# A nanobody against a putative acyltransferase

The surface this nanobody covers, on a putative acyltransferase from Ornithobacterium rhinotracheale, runs from a helix across neighbouring strands to a pair of loops. All structures and binding effects described here are computed, not measured.

Target sequence: MRKVLFIPAKTTYLLRNEILRPGLPIESVHFDGDLAAGTFHLGVFVDDTLACVGSFMLSEFNGTPAYQLRGMATHEKFQQQGLGRLLMEKAEKIVFANDIKSIWCNAREIAVPFYTKLGYHTHGDFFMIEGVGNHVVMAKDL

Starting nanobody: EVQLVESGGGLVQAGGSLRLSCVASGITIRKNVMAWYRQPPGNERDWVATIAGGLSDYADSVKGRFTVSRDNAKNTLYLQMNSLEPEDTATYYCWDMTNEIWGQGTLVTVSS

Predicted starting complex, target first:
């Protein structure tokens, strides 16, 4: 059984560390804004196992209120099974219910096809984030 | 001082209704993910309901019977509980999931 649930920030830390910050101290996965007003975190559970996480923080995009997606991570054993799509679909409903009309992220180059299939579009050029790799801004109007 | 204070618990017969309140002070809950949990006697806390903005989620055991809501002007979270069953007997806790802060709980006893 697959469920998408709200989770506290600390529940995201293990997957953030394993997938996004491998070999780095656990403190490196504590993001600014994790406890800020308006922030929410989602987890996708497969038979009570946490398989995918994502975090959404109030921000702006092109001068308009938006949510920034950060810390999207899917456990290696559960990749390619549509869990990221389930998470994003629920997140889009939450964001829309809060009268916010867009989500944006700094997408890793390898993840661009995933976000494109969900209706996100690139904005601007690729840029390097030291220690992480090439990224591009992607956004979707809801 | 940041506090969440639950109230509205009590003794009720099966089939009855109660409304629980959770009043927040020291924080504003409007933008936060808020939840209700319950702890049956001798058991661990179980998730009941979550509200984030205009969207609410419920545990399967309470769907259709319980409704979570909030009044932002009063900085208060509510749980409307209808068609209560003896299995709903528990201490009910309010949780600000965004700030990771718990209330102290209010006891609900459902008699057959």
């Amino acid at each position: 059984m697959r469920k998408v649930l709200f989770i506290p920030a600390k529940t995201t830390y293990l997957l953030r560390n394993e997938i996004l910050r491998p070999g780095l101290p656990i403190e490196s996965v504590h993001f600014d804004g994790d406890l800020a007003a308006g922030t929410f975190h989602l987890g996708v559970f497969v038979d009570d196992t946490l398989a995918c996480v994502g975090s959404f923080m109030l921000s702006e995009f092109n001068g308009t209120p938006a949510y920034q997606l950060r810390g999207m991570a899917t456990h290696e054993k559960f990749q390619q099974q549509g869990l990221g799509r389930l998470l994003m679909e629920k997140a889009e409903k939450i964001v829309f219910a809060n009268d916010i009309k867009s989500i944006w992220c700094n997408a890793r180059e390898i993840a661009v096809p995933f976000y494109t299939k969900l209706g996100y579009h690139t904005h601007g050029d690729f840029f390097m984030i030291e220690g992480v790799g090439n990224h591009v801004v992607m956004a979707k109007d809801l | 001082e940041v506090q969440l204070v639950e109230s509205g618990g009590g003794l009720v017969q099966a089939g009855g209704s109660l409304r629980l309140s959770c009043v927040a002070s020291g924080i504003t809950i409007r933008k936060n993910v808020m939840a209700w949990y319950r702890q049956p006697p001798g058991n661990e806390r179980d998730w009941v309901a979550t509200i984030a903005g205009g969207l609410s989620d419920y545990a399967d055991s309470v769907k259709g019977r319980f409704t979570v809501s909030r009044d932002n002007a009063k900085n208060t979270l509510y749980l409307q509980m209808n068609s209560l069953e003896p299995e709903d007997t528990a201490t009910y806790y309010c949780w600000d999931m965004t700030n990771e802060i718990w209330g102290q709980g209010t006891l609900v006893t459902v008699s057959s």

Numbering is sequential along each chain, not by an antibody scheme. Initially, binder Val33, Thr50, Ala52 and Met97 surround target Phe6. The binder's CDR2 loop meets the helix bearing target Lys90 and Ile94, CDR1 reaches target Gly38, and CDR3 covers target Pro8. Each design is compared with its parent, the best design so far, and its swaps carry forward only if it becomes the new parent.

## The target's strands and their flanks

Q: Is V33L with T50E an upgrade?

A: No, it is predicted to be a large downgrade. In the parent, binder Val33 rests against target Phe6 and Phe40, and binder Thr50 against that same Phe6. The variant cannot be placed reliably. Extra bulk and a charge may both suit this aromatic patch poorly.

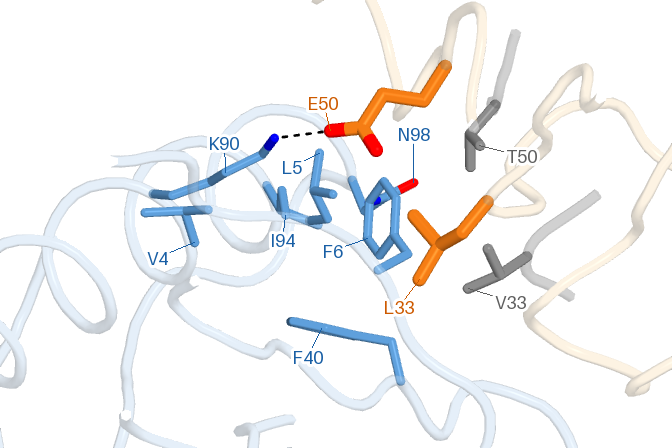
V33L and T50E near target Phe6 and Phe40, with old side chains gray, new ones orange and target residues blue. These views use one predicted model apiece and draw its polar contacts as dashes; the text follows the consensus of the predictions, so the two can differ.

Q: Would D57E with N99R hurt how the binder sticks?

A: No, it is predicted to help greatly, and this design becomes the parent. Binder Glu57 keeps aspartate's salt bridge to target Lys90, while binder Arg99, like asparagine, only grazes target Leu35. Elsewhere, binder Asn32 gains a hydrogen bond to the target's Gly38 backbone. Glutamate's longer reach may ease the bridge, but such similar contacts leave the gain largely unexplained.

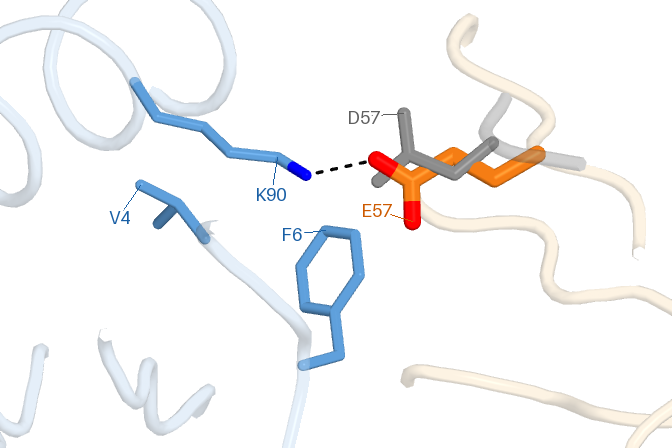
D57E beside target Val4, Phe6 and Lys90.

Q: Does G53S with L55R weaken the interaction?

A: Yes, the modelled interaction weakens sharply. Binder Gly53 sits just within reach of target Asn98, and binder Leu55 leans on target Ile94; after the swaps, no dependable pose emerges. Arginine may be unwelcome beside the positive charges of target Lys90 and Lys93.

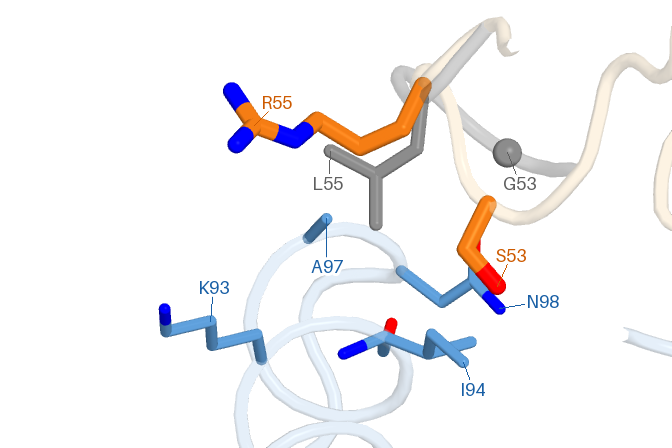
G53S and L55R laid onto the parent's pose, near target Lys93, Ile94 and Asn98.

Q: Could you say whether M97T with E100F is likely to hurt the interaction?

A: Yes, it is expected to hurt badly. Binder Met97 covers target Phe6, Ile7 and Pro8, while binder Glu100 hydrogen-bonds to the target backbone at Ala9 and Lys10. The variant has no trustworthy placement. Threonine is probably too short and polar to replace methionine, and phenylalanine's ring cannot make those bonds.

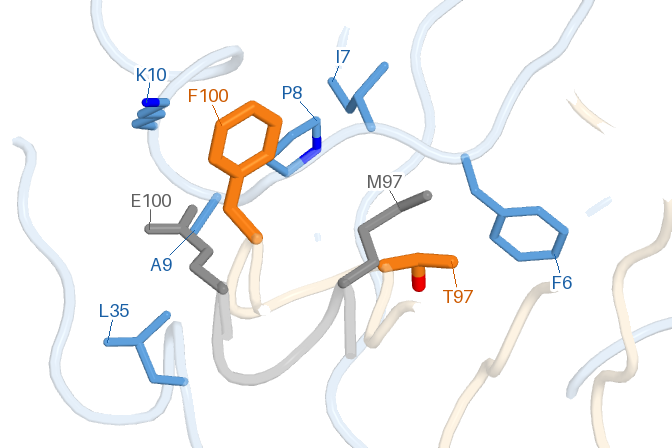
M97T and E100F near target Phe6, Pro8 and Lys10.

## The target's helix and the loops opposite

Q: Does L55F with M97L impair binding?

A: No, predicted binding improves, making this the parent. Where binder Leu55 meets only target Ile94, Phe55 also reaches target Phe6, Lys90 and Ala97. Binder Leu97 keeps methionine's partners. The CDR2 backbone gains hydrogen bonds to target Asn98, while those to target Gly38 from binder Asn32 and to target Thr39 from binder Thr98 disappear. The ring plausibly fills space between strand and helix, though neither swap is tested alone.

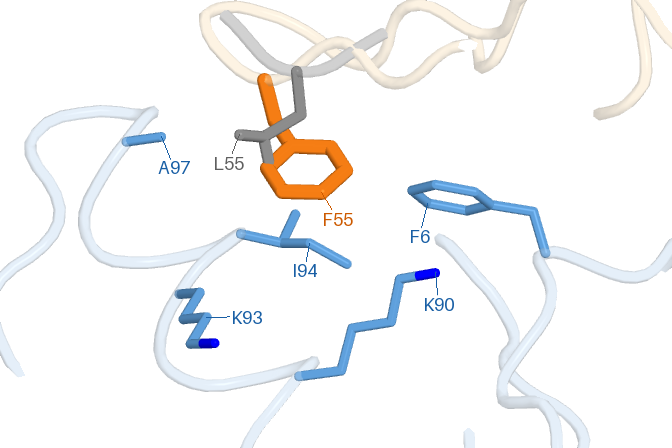
L55F among target Phe6, Lys90, Ile94 and Ala97.

Q: Is L97I with R99V enhancing, neutral or detrimental for affinity?

A: Neutral, by prediction, so the parent stays. Binder Ile97 holds target Ile7 and Pro8 but loses Phe6. Binder Val99 gives up the hydrogen bond that arginine makes in this parent to the target's Leu35 backbone. Those lost contacts appear dispensable here.

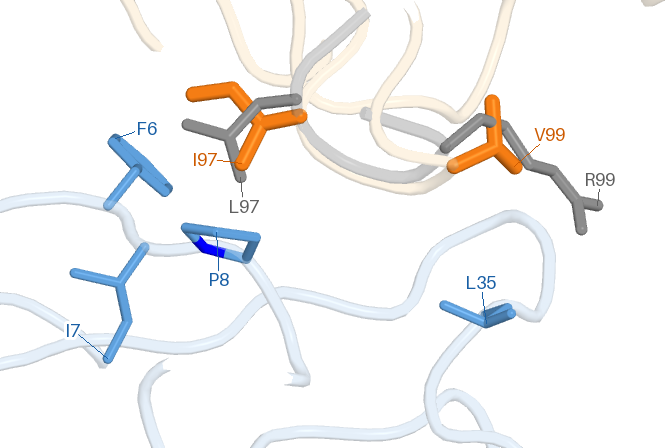
L97I and R99V with target Phe6, Ile7, Pro8 and Leu35.

Q: Is A52V with F55R an upgrade?

A: No, it is a steep computed downgrade. Binder Val52 keeps target Phe6 and adds Ile94, but loses its backbone bond to target Asn98. Binder Arg55 lies along target Lys93 and Ile94, abandoning the ring's contacts with target Phe6, Lys90 and Ala97. Trading aromatic packing for a positive charge near lysines is a likely cost.

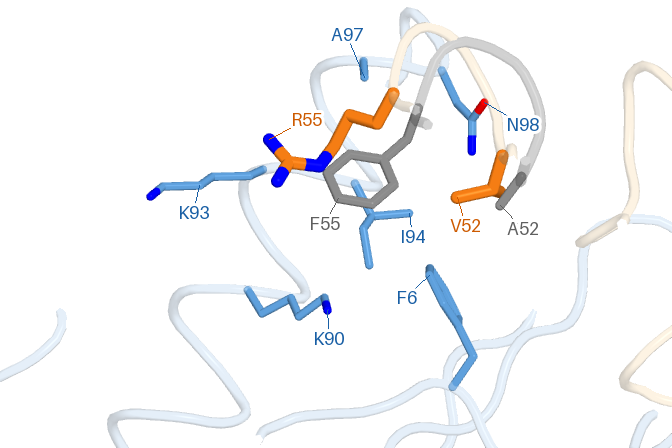
A52V and F55R near target Phe6, Lys93 and Ile94.

Q: Would K31I with T98Y hurt the binder's grip?

A: Yes, it is predicted to hurt severely. Binder Ile31 still touches target Ala37 but loses lysine's packing and backbone pairing with target Gly38. Binder Tyr98 keeps threonine's contact with target Leu35 and adds a hydrogen bond to its backbone, yet binder Val33 leaves target Phe40. One new bond at the edge seemingly cannot offset a poorly seated CDR1.

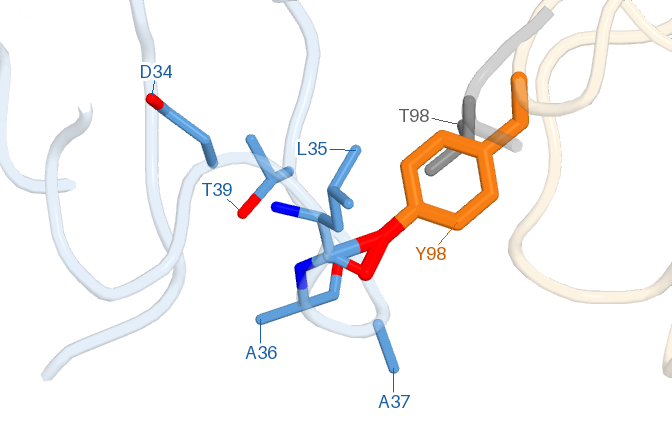
T98Y beside target Asp34, Leu35 and Ala36.

Q: Does K31N with F55R weaken the interaction?

A: Yes, the predicted interaction is much weaker. Binder Asn31 loses target Ala37 and merely brushes Gly38. Binder Arg55 stays on the helix without reaching target Phe6, and the CDR2 backbone bonds to target Asn98 vanish. Either swap could be responsible, though arginine at 55 again accompanies a loss.

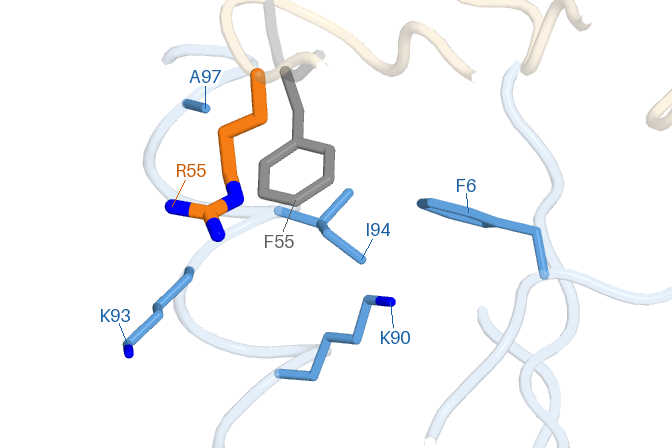
F55R with target Phe6, Lys93, Ile94 and Ala97.

## The polar rim

Q: Could you tell me whether T98F with E100V is likely to hurt?

A: Yes, a heavy loss is predicted. Binder Thr98 touches target Leu35, while binder Glu100 lies against target Pro8 and forms a salt bridge with target Lys10. The variant's position is uncertain. Valine cannot keep that bridge, and a ring at 98 may crowd the target's loop.

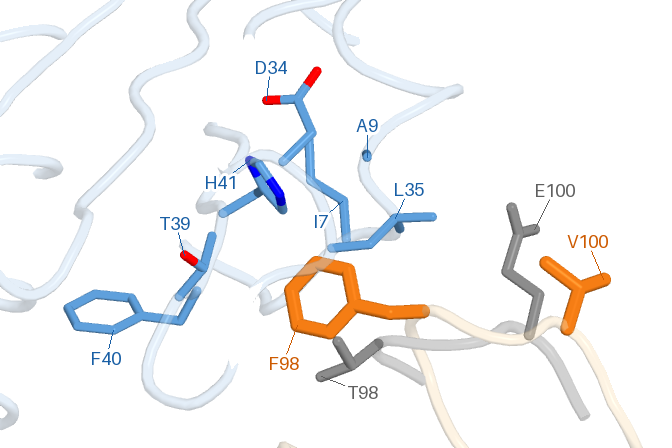
T98F and E100V laid onto the parent's pose, near target Ala9, Leu35 and Thr39.

Q: Does E57F with R99N impair binding?

A: Yes, computed binding is strongly impaired. The swaps remove the side chains that pair with target Lys90 and bond to the target's Leu35 backbone, and no reliable pose results. Since valine is tolerated at binder position 99, losing the negative charge at 57 is the likelier cause.

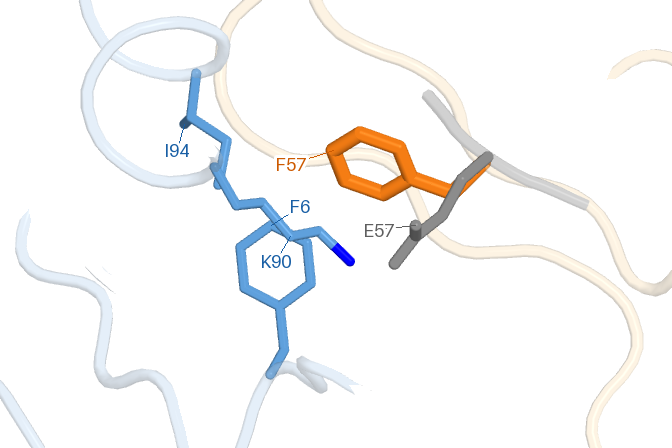
E57F laid onto the parent's pose, beside target Phe6, Lys90 and Ile94.

Q: How would you classify K31R with G53S: enhancing, neutral or detrimental?

A: Highly detrimental, as modelled. Binder residue 31 leaves target Ala37 and Gly38 to hydrogen-bond with target Asn98. Binder Ser53 also bonds to Asn98, which glycine only skims. Meanwhile, the CDR2 backbone loses its own bonds there, and binder Phe55 loses target Phe6. The new side chains may displace a better arrangement.

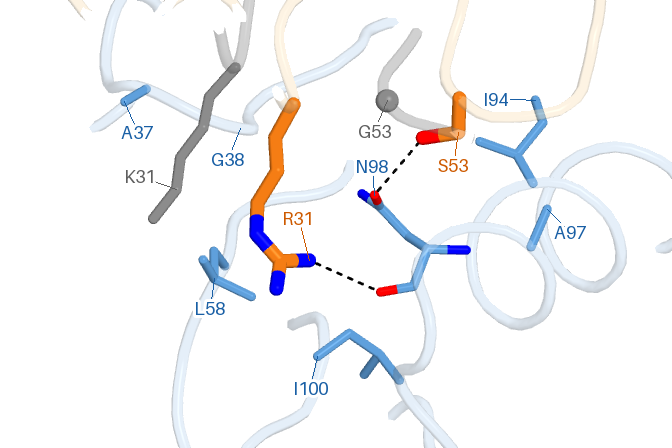
K31R and G53S near target Ala37, Gly38 and Asn98.

## Around target Phe6 and Pro8

Q: Is V33A with F55M an upgrade?

A: No, the prediction is a major downgrade. Binder Val33 contacts target Phe6 and Phe40, and binder Phe55 links target Phe6 to the helix. The variant finds no convincing pose. Both replacements remain nonpolar, suggesting that size and shape also matter.

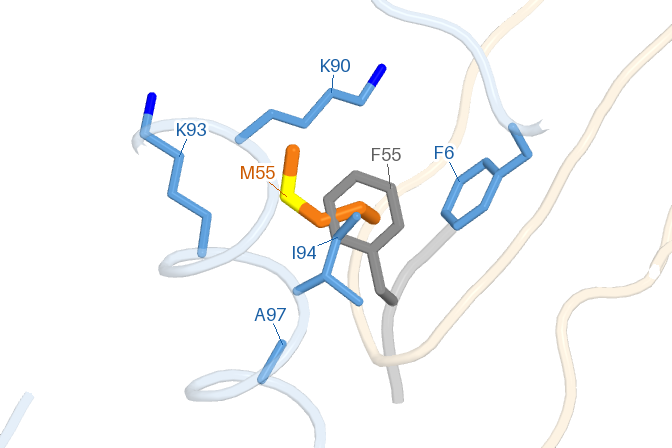
F55M near target Phe6, Ile94 and Ala97.

Q: Would F55L with E100V hurt how the binder holds on?

A: Yes, it is predicted to hurt a great deal. Of the ring's partners, binder Leu55 retains only target Ile94, and the CDR2 backbone releases target Asn98. Binder Val100 loses the bridge to target Lys10 and scarcely reaches Pro8. Both ends of the interface lose contacts, so the blame cannot be divided.

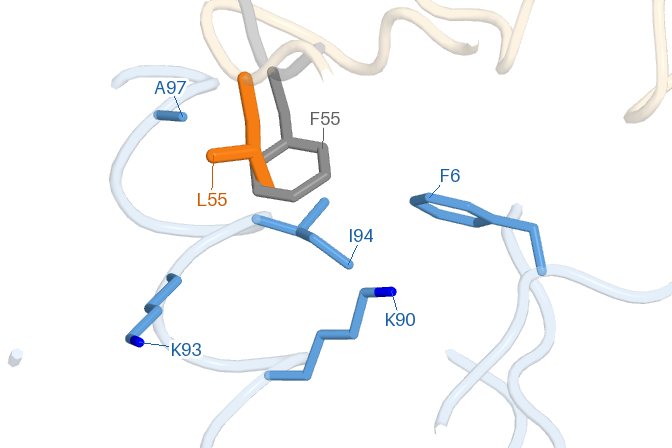
F55L among target Phe6, Lys90, Ile94 and Ala97.

Q: Does A52I with F55Y weaken the interaction?

A: No, the modelled interaction tightens, and this design becomes the parent. Binder Ile52 keeps alanine's contact with target Phe6 and its backbone bond to target Asn98, while extending to target Phe40. Binder Tyr55 retains target Phe6, Ile94 and Ala97, though not Lys90, and binder Glu57 now touches Phe6 too. Fuller coverage of the aromatic patch may explain the pair's benefit.

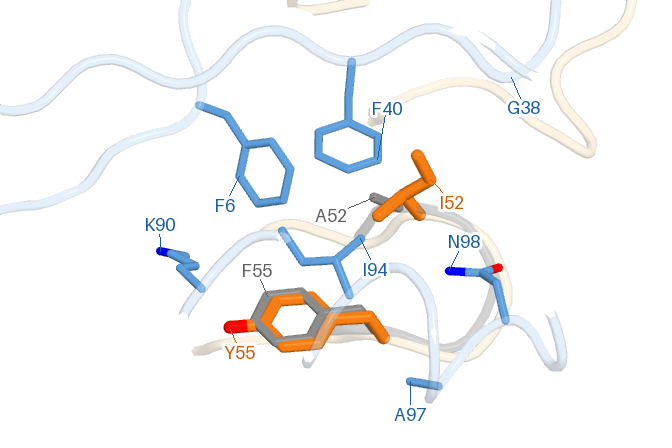
A52I and F55Y with target Phe6, Phe40, Ile94 and Asn98.

Q: Could you let me know whether L97I with E100F is likely to hurt?

A: No, predicted binding stays about the same, and the parent is kept. Binder Ile97 preserves leucine's contacts with target Phe6, Ile7 and Pro8. In this parent, binder Glu100 only rests on target Pro8; phenylalanine does likewise and also reaches target Lys10. With no salt bridge to lose, the position may be more forgiving.

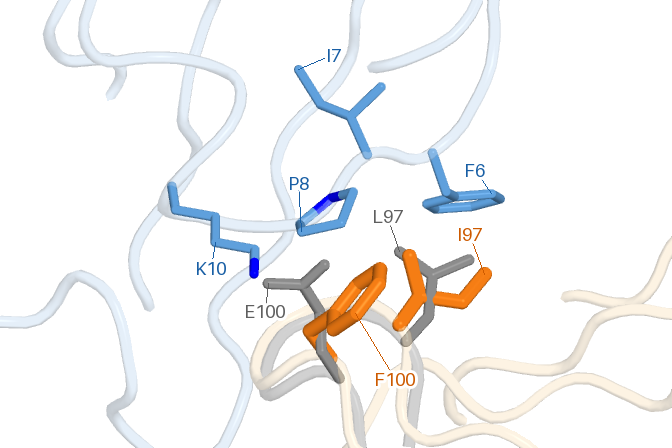
L97I and E100F beside target Phe6, Ile7, Pro8 and Lys10.

Q: Does Y55N with R99M impair binding?

A: Yes, binding is predicted to be greatly impaired. Binder Asn55 loses target Phe6 and hardly reaches the helix. Binder Met99 lacks arginine's hydrogen bonds to the target backbone at Leu35 and Ala36. Given the earlier tolerance at 99, the missing ring is the stronger suspect.

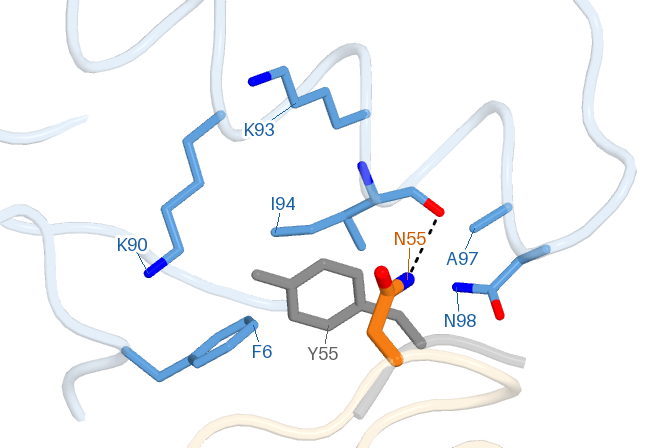
Y55N near target Phe6, Ile94, Ala97 and Asn98.

## The whole interface

The best design overall carries A52I, L55Y, D57E, M97L and N99R, and is predicted to bind far better than the starting nanobody.

Final sequence: EVQLVESGGGLVQAGGSLRLSCVASGITIRKNVMAWYRQPPGNERDWVATIIGGYSEYADSVKGRFTVSRDNAKNTLYLQMNSLEPEDTATYYCWDLTREIWGQGTLVTVSS

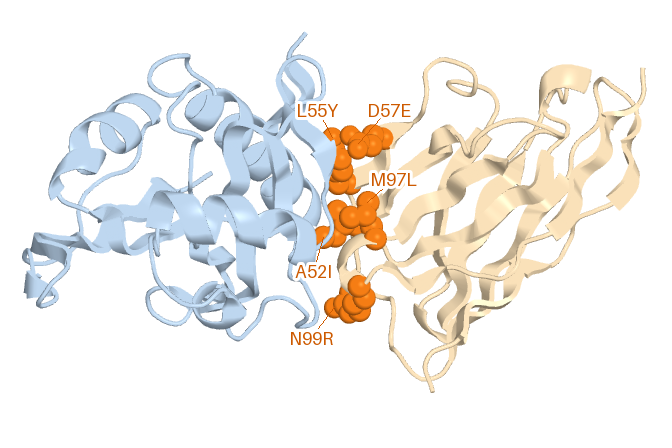
The final complex, with the target pale blue, the binder pale orange and side chains that differ from the start as orange spheres.

The predictions favor a binder that encloses target Phe6 and Phe40 in well-fitted, largely nonpolar side chains: Val33, Thr50 and Ile52, with an aromatic ring at 55 spanning to the helix. Leucine or isoleucine suits binder position 97, alongside Trp95 over target Pro8.

Around that core, they favor binder Glu57 opposite target Lys90, binder Lys31 beside target Ala37, and glycine at binder position 53, with the neighbouring backbone bonding to target Asn98. Binder positions 99 and 100 accept some substitutions, depending on the parent.

They disfavor arginine or a nonaromatic replacement for the ring at binder position 55, resizing Val33, a charge at 50, losing the acid at 57, threonine at 97, rings at 98 and valine at 100. Because every design pairs two swaps, each of these preferences remains an inference.